The target is a DUF2750 domain-containing protein.

Target sequence: MKELKLSELDDNIEIAKEETSSFYTVGELKREILKFDSEDHFIGQWFTVEKKRWQPCAQSMIESYIDGQSDEMYEDWSERALDCVSESLIDKVQKLLNGAFEGDDATVYWEWDKPVEIDILPKSQ

Starting binder sequence: RKRFSAREYRERQLLRLMRRIAAELFEEYLKESGGDDKNIFYIEELKRADSFEQLREVLLQMRRAFPGNAELSELISALLKLIDLLEQ

Predicted starting complex, target first:
């Protein structure tokens, strides 16, 4: 996968090195590198720190339930069961799930996502 | 791929803010008082702290490294108290 270039990222984007518990903004890291104060910034893999949202999927929930039941049923039962599941039913269940998970408490999370290449060099004299 | 909650994210933001404040206050103090190579080392250590424990350890080392500087000792002591409050 192609790495993002630090020089091309917006200064407000959040990044962190793998295996650290803290993070920086792109602007902060650029300023630190340009001060020519450490090689540590070039060691290790940097990633964007991105806010994400999990969303429920009614279709997957129903299919997983039917798949889990199929071991106790006859051959081709799961196909027959899936035939009973209309698009209208899936849509109605999806709306109920969306309502239940409207809030941020269970759905919002952060993760290290896209790798970042440090393509900025310290200032020379 | 590691995922973390809003609480964990806020804790990391607080650490980032605190190490930046400590480093900027130290830079400002040394600019007014004149500095040397030892000062650059500690500023970088403050900026690289990866936990409140590491930040505390750097601040304690700074207090020992600049004995007899009452203003700096008071600044460091205030920062240590603030870290203690944030860890509650």
């Amino acid at each position: 996968m192609k790495e993002l270039k630090l020089s091309e990222l917006d200064d407000n984007i959040e990044i962190a090195k793998e295996e650290t518990s803290s993070f920086y903004t792109v602007g902060e890291l650029k300023r630190e590198i340009l001060k020519f104060d450490s090689e540590d910034h070039f060691i290790g893999q940097w990633f964007t720190v991105e806010k994400k949202r999990w969303q429920p999927c009614a279709q997957s929930m129903i299919e997983s339930y039917i798949d889990g039941q199929s071991d106790e049923m006859y051959e081709d039962w799961s196909e027959r069961a899936l035939d009973c599941v209309s698009e209208s039913l899936i849509d109605k269940v999806q709306k109920l799930l969306n309502g239940a998970f409207e809030g941020d408490d269970a759905t919002v999370y952060w993760e290290w996502d896209k790798p970042v290449e440090i393509d900025i060099l310290p200032k020379s004299q | 791929r590691k995922r973390f909650s809003a609480r964990e994210y806020r804790e990391r933001q607080l650490l980032r803010l605190m190490r930046r404040i400590a480093a900027e206050l130290f830079e400002e103090y040394l600019k007014e008082s004149g500095g040397d190579d030892k000062n650059i080392f500690y500023i970088e250590e403050l900026k690289r702290a990866d936990s409140f424990e590491q930040l505390r350890e750097v601040l304690l080392q700074m207090r020992r490294a600049f004995p007899g500087n009452a203003e700096l000792s008071e600044l460091i002591s205030a920062l240590l108290k603030l870290i203690d409050l944030l860890e509650q």

All structures, and all verdicts on how a replacement affects binding, are computed rather than measured.

## Variant 1

What do R1Y, in the binder's opening loop, and R12H, in helix 1, do to the starting design?

Predicted affinity is lower, and the binder cannot be placed reliably. R1 had formed a salt bridge with target E111, while R12 lay against target S21 and F23. Losing either arginine could be responsible.

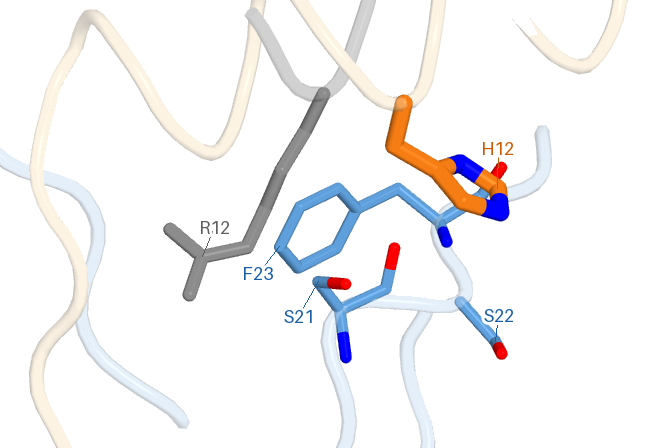
R12H beside target S21, S22 and F23, with the old side chain gray, the new one orange and target residues blue. In every panel, a dashed line is a polar contact in that particular model; the text follows the consensus of the predictions, so the two can differ.

## Variant 2

How does the starting design respond to Q13R and R16Q in helix 1, plus the loop replacement D50E?

The trio is predicted to stabilize the complex and is carried forward. R13 takes over the salt bridge to target E28 from position 16 and hydrogen-bonds to the backbone of target F23. Q16 meets target Y24 and E32, while E50 keeps hydrogen bonds to target S21 but not S22. The positive charge may sit better at 13, though no replacement can be credited alone.

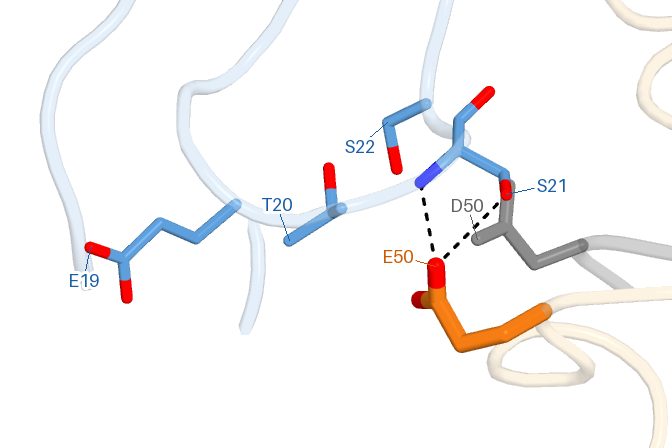
D50E beside target E19, T20, S21 and S22.

## Variant 3

What follows from S5Q in the opening loop?

Predicted affinity is far lower than for the best design so far, and no dependable binding arrangement emerges. S5 only grazes target V108 and W110, so its contacts do not explain the loss.

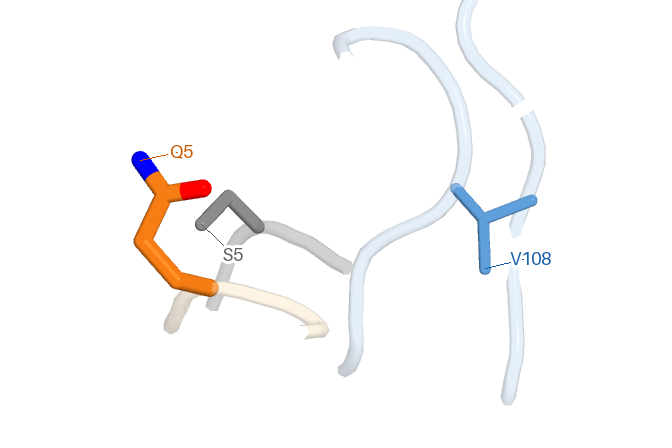
S5Q beside target V108.

## Variant 4

What happens with L15M in helix 1 and K47E in helix 2?

The pair is predicted to destabilize the complex. M15 makes no lasting contact. Position 47 exchanges a salt bridge with target D37 for one with target K35 and rests against target F36. These plausible new contacts leave the decline unexplained.

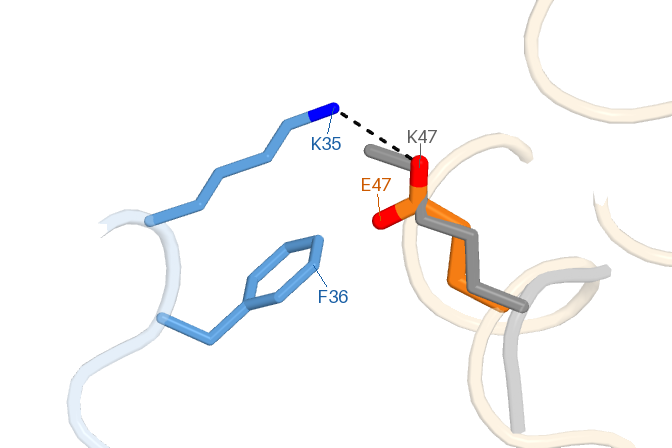
K47E near target K35 and F36, with the old binder overlaid on the new pose.

## Variant 5

How do F4A in the opening loop and Y9A and R12F in helix 1 fare?

Predicted affinity is much lower, with no trustworthy placement. F4 had nestled against target F23, V49, W110 and W112, and Y9 against target E14, F23 and W110. Alanine is probably too small to cover this largely aromatic surface, although R12F may contribute.

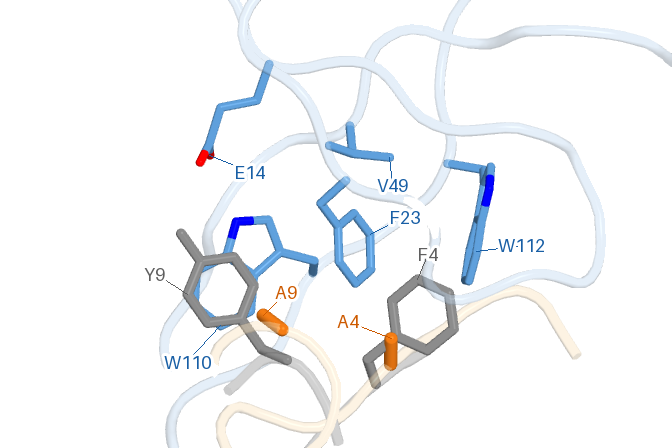
F4A and Y9A among target E14, F23, V49, W110 and W112.

## Variant 6

What comes of combining the loop replacements S5F and E50I with R13K in helix 1?

The result is lower predicted affinity, even though F5 reaches target A106 and Y109. K13 retains the salt bridge to target E28 but loses the hydrogen bond to the target's F23 backbone. I50 bonds to target S21 only through its own backbone. The missing hydrogen bonds may outweigh the added packing.

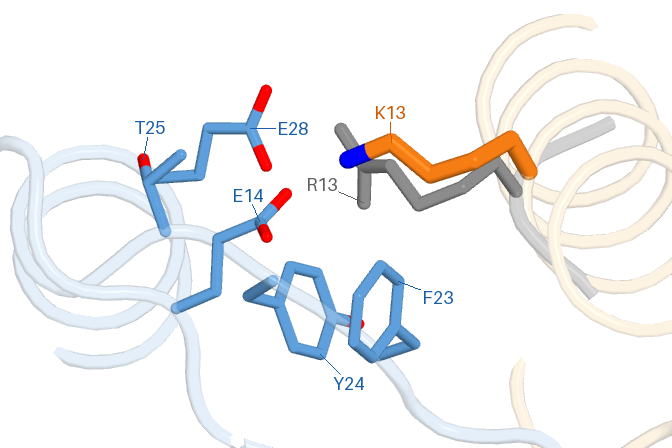
R13K near target E14, F23, Y24, T25 and E28.

## Variant 7

What is the effect of Y9F and E24F, both in helix 1?

They are predicted to destabilize the complex severely, leaving the binder's position uncertain. Phenylalanine lacks both the hydroxyl that Y9 offers target E14 and the charge that pairs binder E24 with target K35. Either polar link could matter.

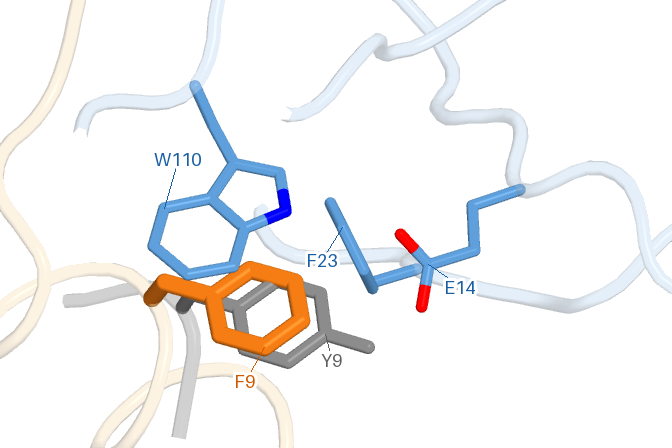
Y9F beside target E14, F23 and W110.

## Variant 8

How does I40K in helix 2 affect the design?

Predicted affinity is essentially unchanged, and the best design so far stays. Neither side chain holds a steady contact with the target. Binder K47 loses its salt bridge to target D37, suggesting that this pairing is worth little.

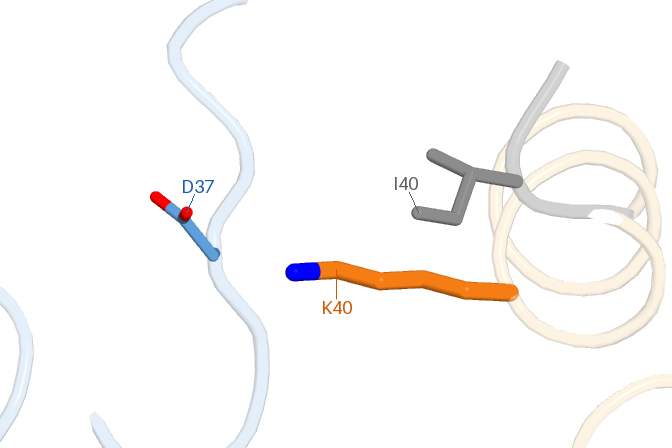
I40K near target D37.

## Variant 9

Where do R12L, R13K and Q16H, all in helix 1, leave the design?

Predicted affinity stays about level, and they are not adopted. L12 lies against target S21 and F23 without arginine's hydrogen bond to target T20. K13 pairs with target E14, while H16 hydrogen-bonds to target E28 and the F23 backbone, both former partners of R13. The neighbors may compensate for one another.

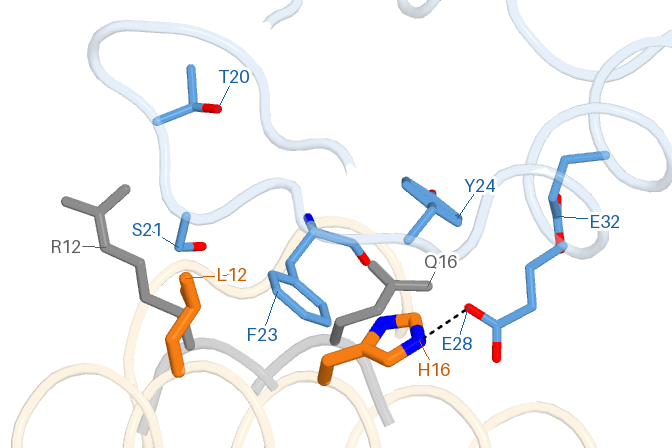
Q16H and R12L among target T20, S21, F23, Y24, E28 and E32.

## Variant 10

What if R12L comes instead with Q16R in helix 1 and E50L in the loop?

This combination is predicted to destabilize the complex. L12 packs as in variant 9, and R16 trades a hydrogen bond to target E32 for a salt bridge with target E14. L50 touches target S21 but makes none of glutamate's hydrogen bonds, a possible cost that echoes variant 6.

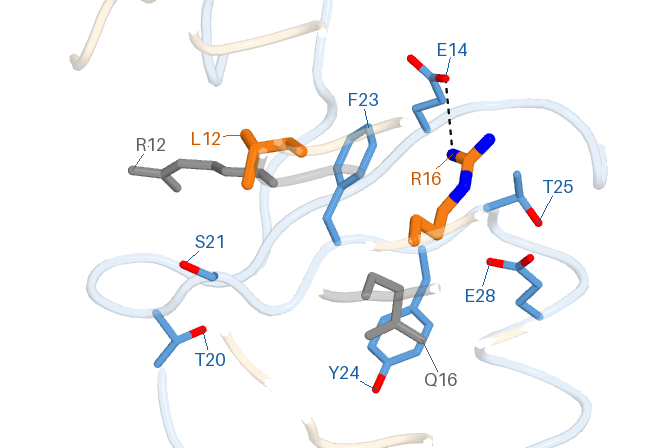
Q16R and R12L among target E14, T20, S21, F23, Y24, T25 and E28.

## Variant 11

What does K47I in helix 2 do by itself?

Predicted affinity is far higher, making this the best design so far. Position 47 leaves target D37 and rests against target E32. Binder A23 and E27 now meet target F36, and E27 pairs with target K35 instead of sitting near the like-charged D37. An uncharged, branched side chain may let both helices settle more snugly here than lysine or glutamate does.

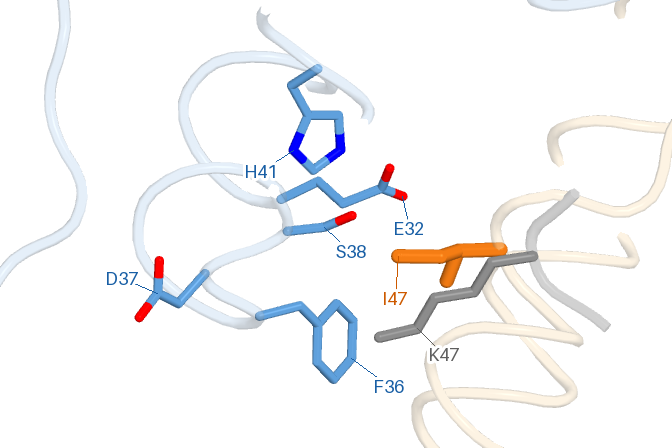
K47I beside target E32, F36, D37, S38 and H41.

## Variant 12

How do L15A and E27A in helix 1 perform with E44K in helix 2?

They are predicted to destabilize the complex greatly. A27 gives up target K35 and F36, and K44 loses glutamate's hydrogen bond to target S38. Since L15 only brushed target S21, the lost glutamates seem the likelier cause.

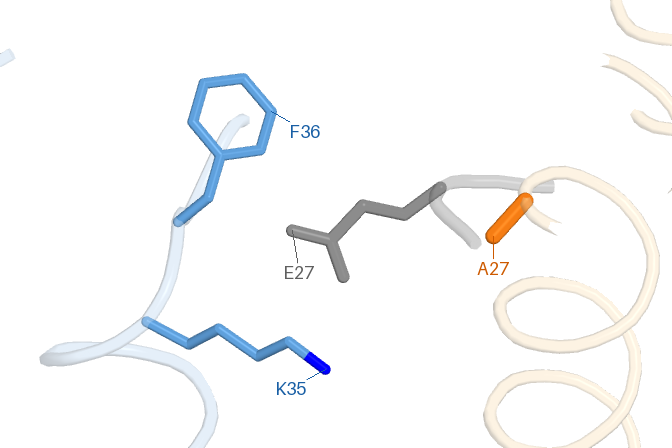
E27A beside target K35 and F36.

## Variant 13

What happens when F4Y in the opening loop accompanies I40K in helix 2?

Predicted affinity is higher, and both replacements are kept. Y4 loses target V49 but preserves packing with target F23, W110 and W112, adding a hydrogen bond to W112. K40 now hydrogen-bonds to the backbone of target D37. I40K made no difference earlier, but lacked this contact then, so either replacement may help.

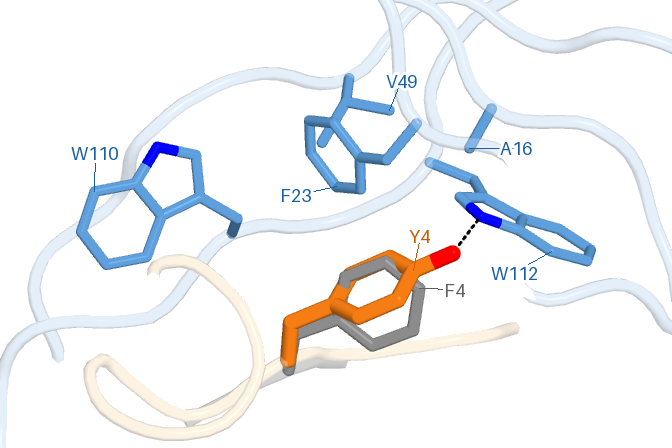
F4Y among target A16, F23, V49, W110 and W112.

## Variant 14

What results from the loop replacements R3K, Y4F and E50Y?

Together they give much lower predicted affinity. K3 still touches target Y109 and E111 but, despite its charge, loses the E111 salt bridge. F4 drops the hydrogen bond to target W112, and bulky Y50 abandons target S21, merely skimming T20. All three shed polar contacts, so the blame cannot be apportioned.

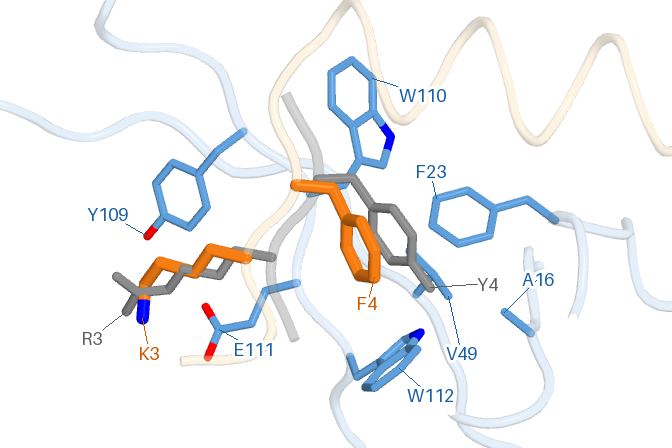
Y4F and R3K among target A16, F23, V49, Y109, W110, E111 and W112.

## Variant 15

How does the design take K2E and R3H in the opening loop?

The pair is predicted to destabilize the complex strongly. E2 preserves lysine's packing and backbone hydrogen bond with target W112. H3 has a hydrogen bond to target E111 where arginine had a salt bridge, making position 3 the stronger suspect.

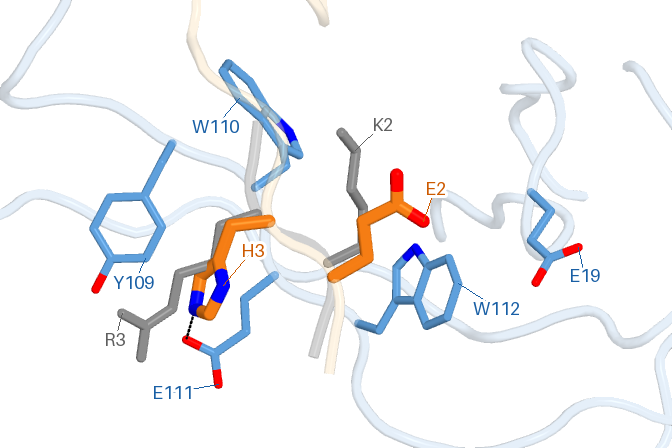
R3H and K2E near target E19, Y109, W110, E111 and W112.

## Variant 16

What about R3I alone, in the same loop?

Predicted affinity is far lower. I3 stays against target Y109 but loses both the packing and the salt bridge with target E111. This isolates the value of R3, which probably lies in its long reach and charged tip.

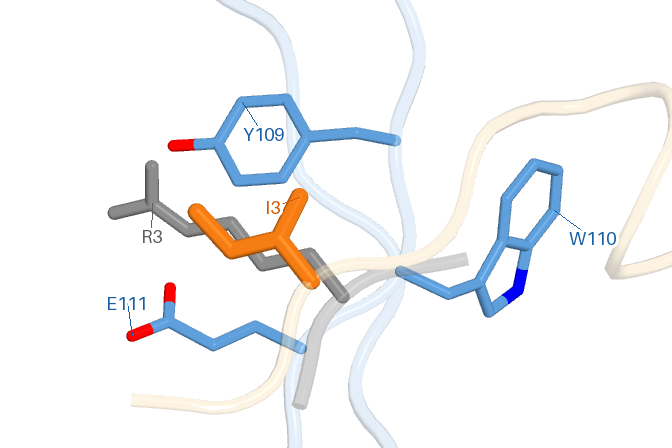
R3I beside target Y109, W110 and E111.

## Variant 17

What do K2G in the opening loop and F26L in helix 1 bring?

Predicted affinity is about the same, and neither is retained. G2 no longer packs against target W112 but keeps their backbone hydrogen bond, which needs no side chain. Binder position 26 has no persistent target contact before or after.

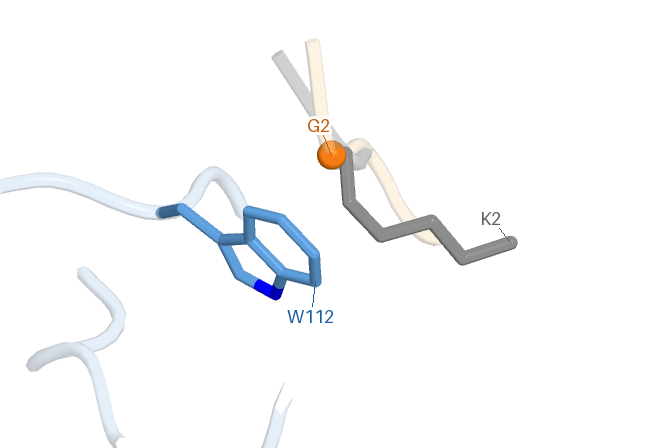
K2G beside target W112.

## The resulting design

The best design overall is variant 13, which carries F4Y, Q13R, R16Q, I40K, K47I and D50E and has far higher predicted affinity than the start.

Final binder sequence: RKRYSAREYRERRLLQLMRRIAAELFEEYLKESGGDDKNKFYIEELIRAESFEQLREVLLQMRRAFPGNAELSELISALLKLIDLLEQ

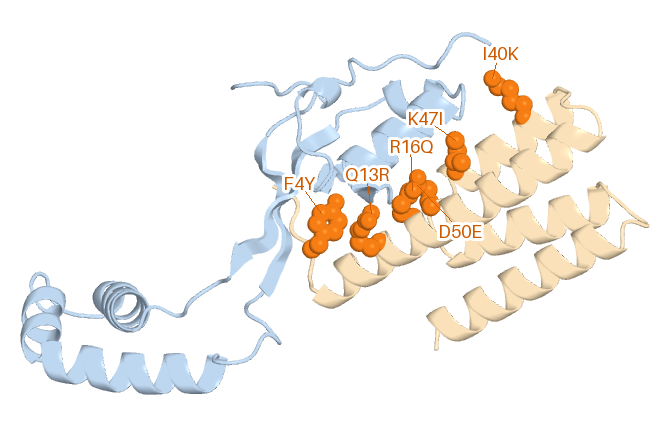
The whole final complex, with the target pale blue, the binder pale orange and side chains that differ from the start as orange spheres.

## What does this target want from a binder?

The predictions favor an opening loop that hydrogen-bonds to the target's strand at W110 and W112, with arginine at binder position 3 pairing with target E111. They also favor aromatic rings at binder positions 4 and 9, covering target F23 and W110. Tyrosine adds a hydrogen bond at each, though the evidence comes from combined replacements.

In helix 1, the favored designs place a positive side chain at 13, near target E14 and E28, and a hydrogen-bonding one at 16, against target Y24. Glutamate appears to suit binder position 27, beside target K35 and F36, and position 50, beside target S21. The clearest single gain comes from nonpolar isoleucine at binder position 47, which ends up against target E32 and F36.

The predictions argue against replacing binder R3, putting glutamine at 5 or keeping a charge at 47. Less directly, they discourage shrinking the rings at 4 and 9, removing the glutamates at 27 and 44, and placing hydrophobic or aromatic side chains at 50.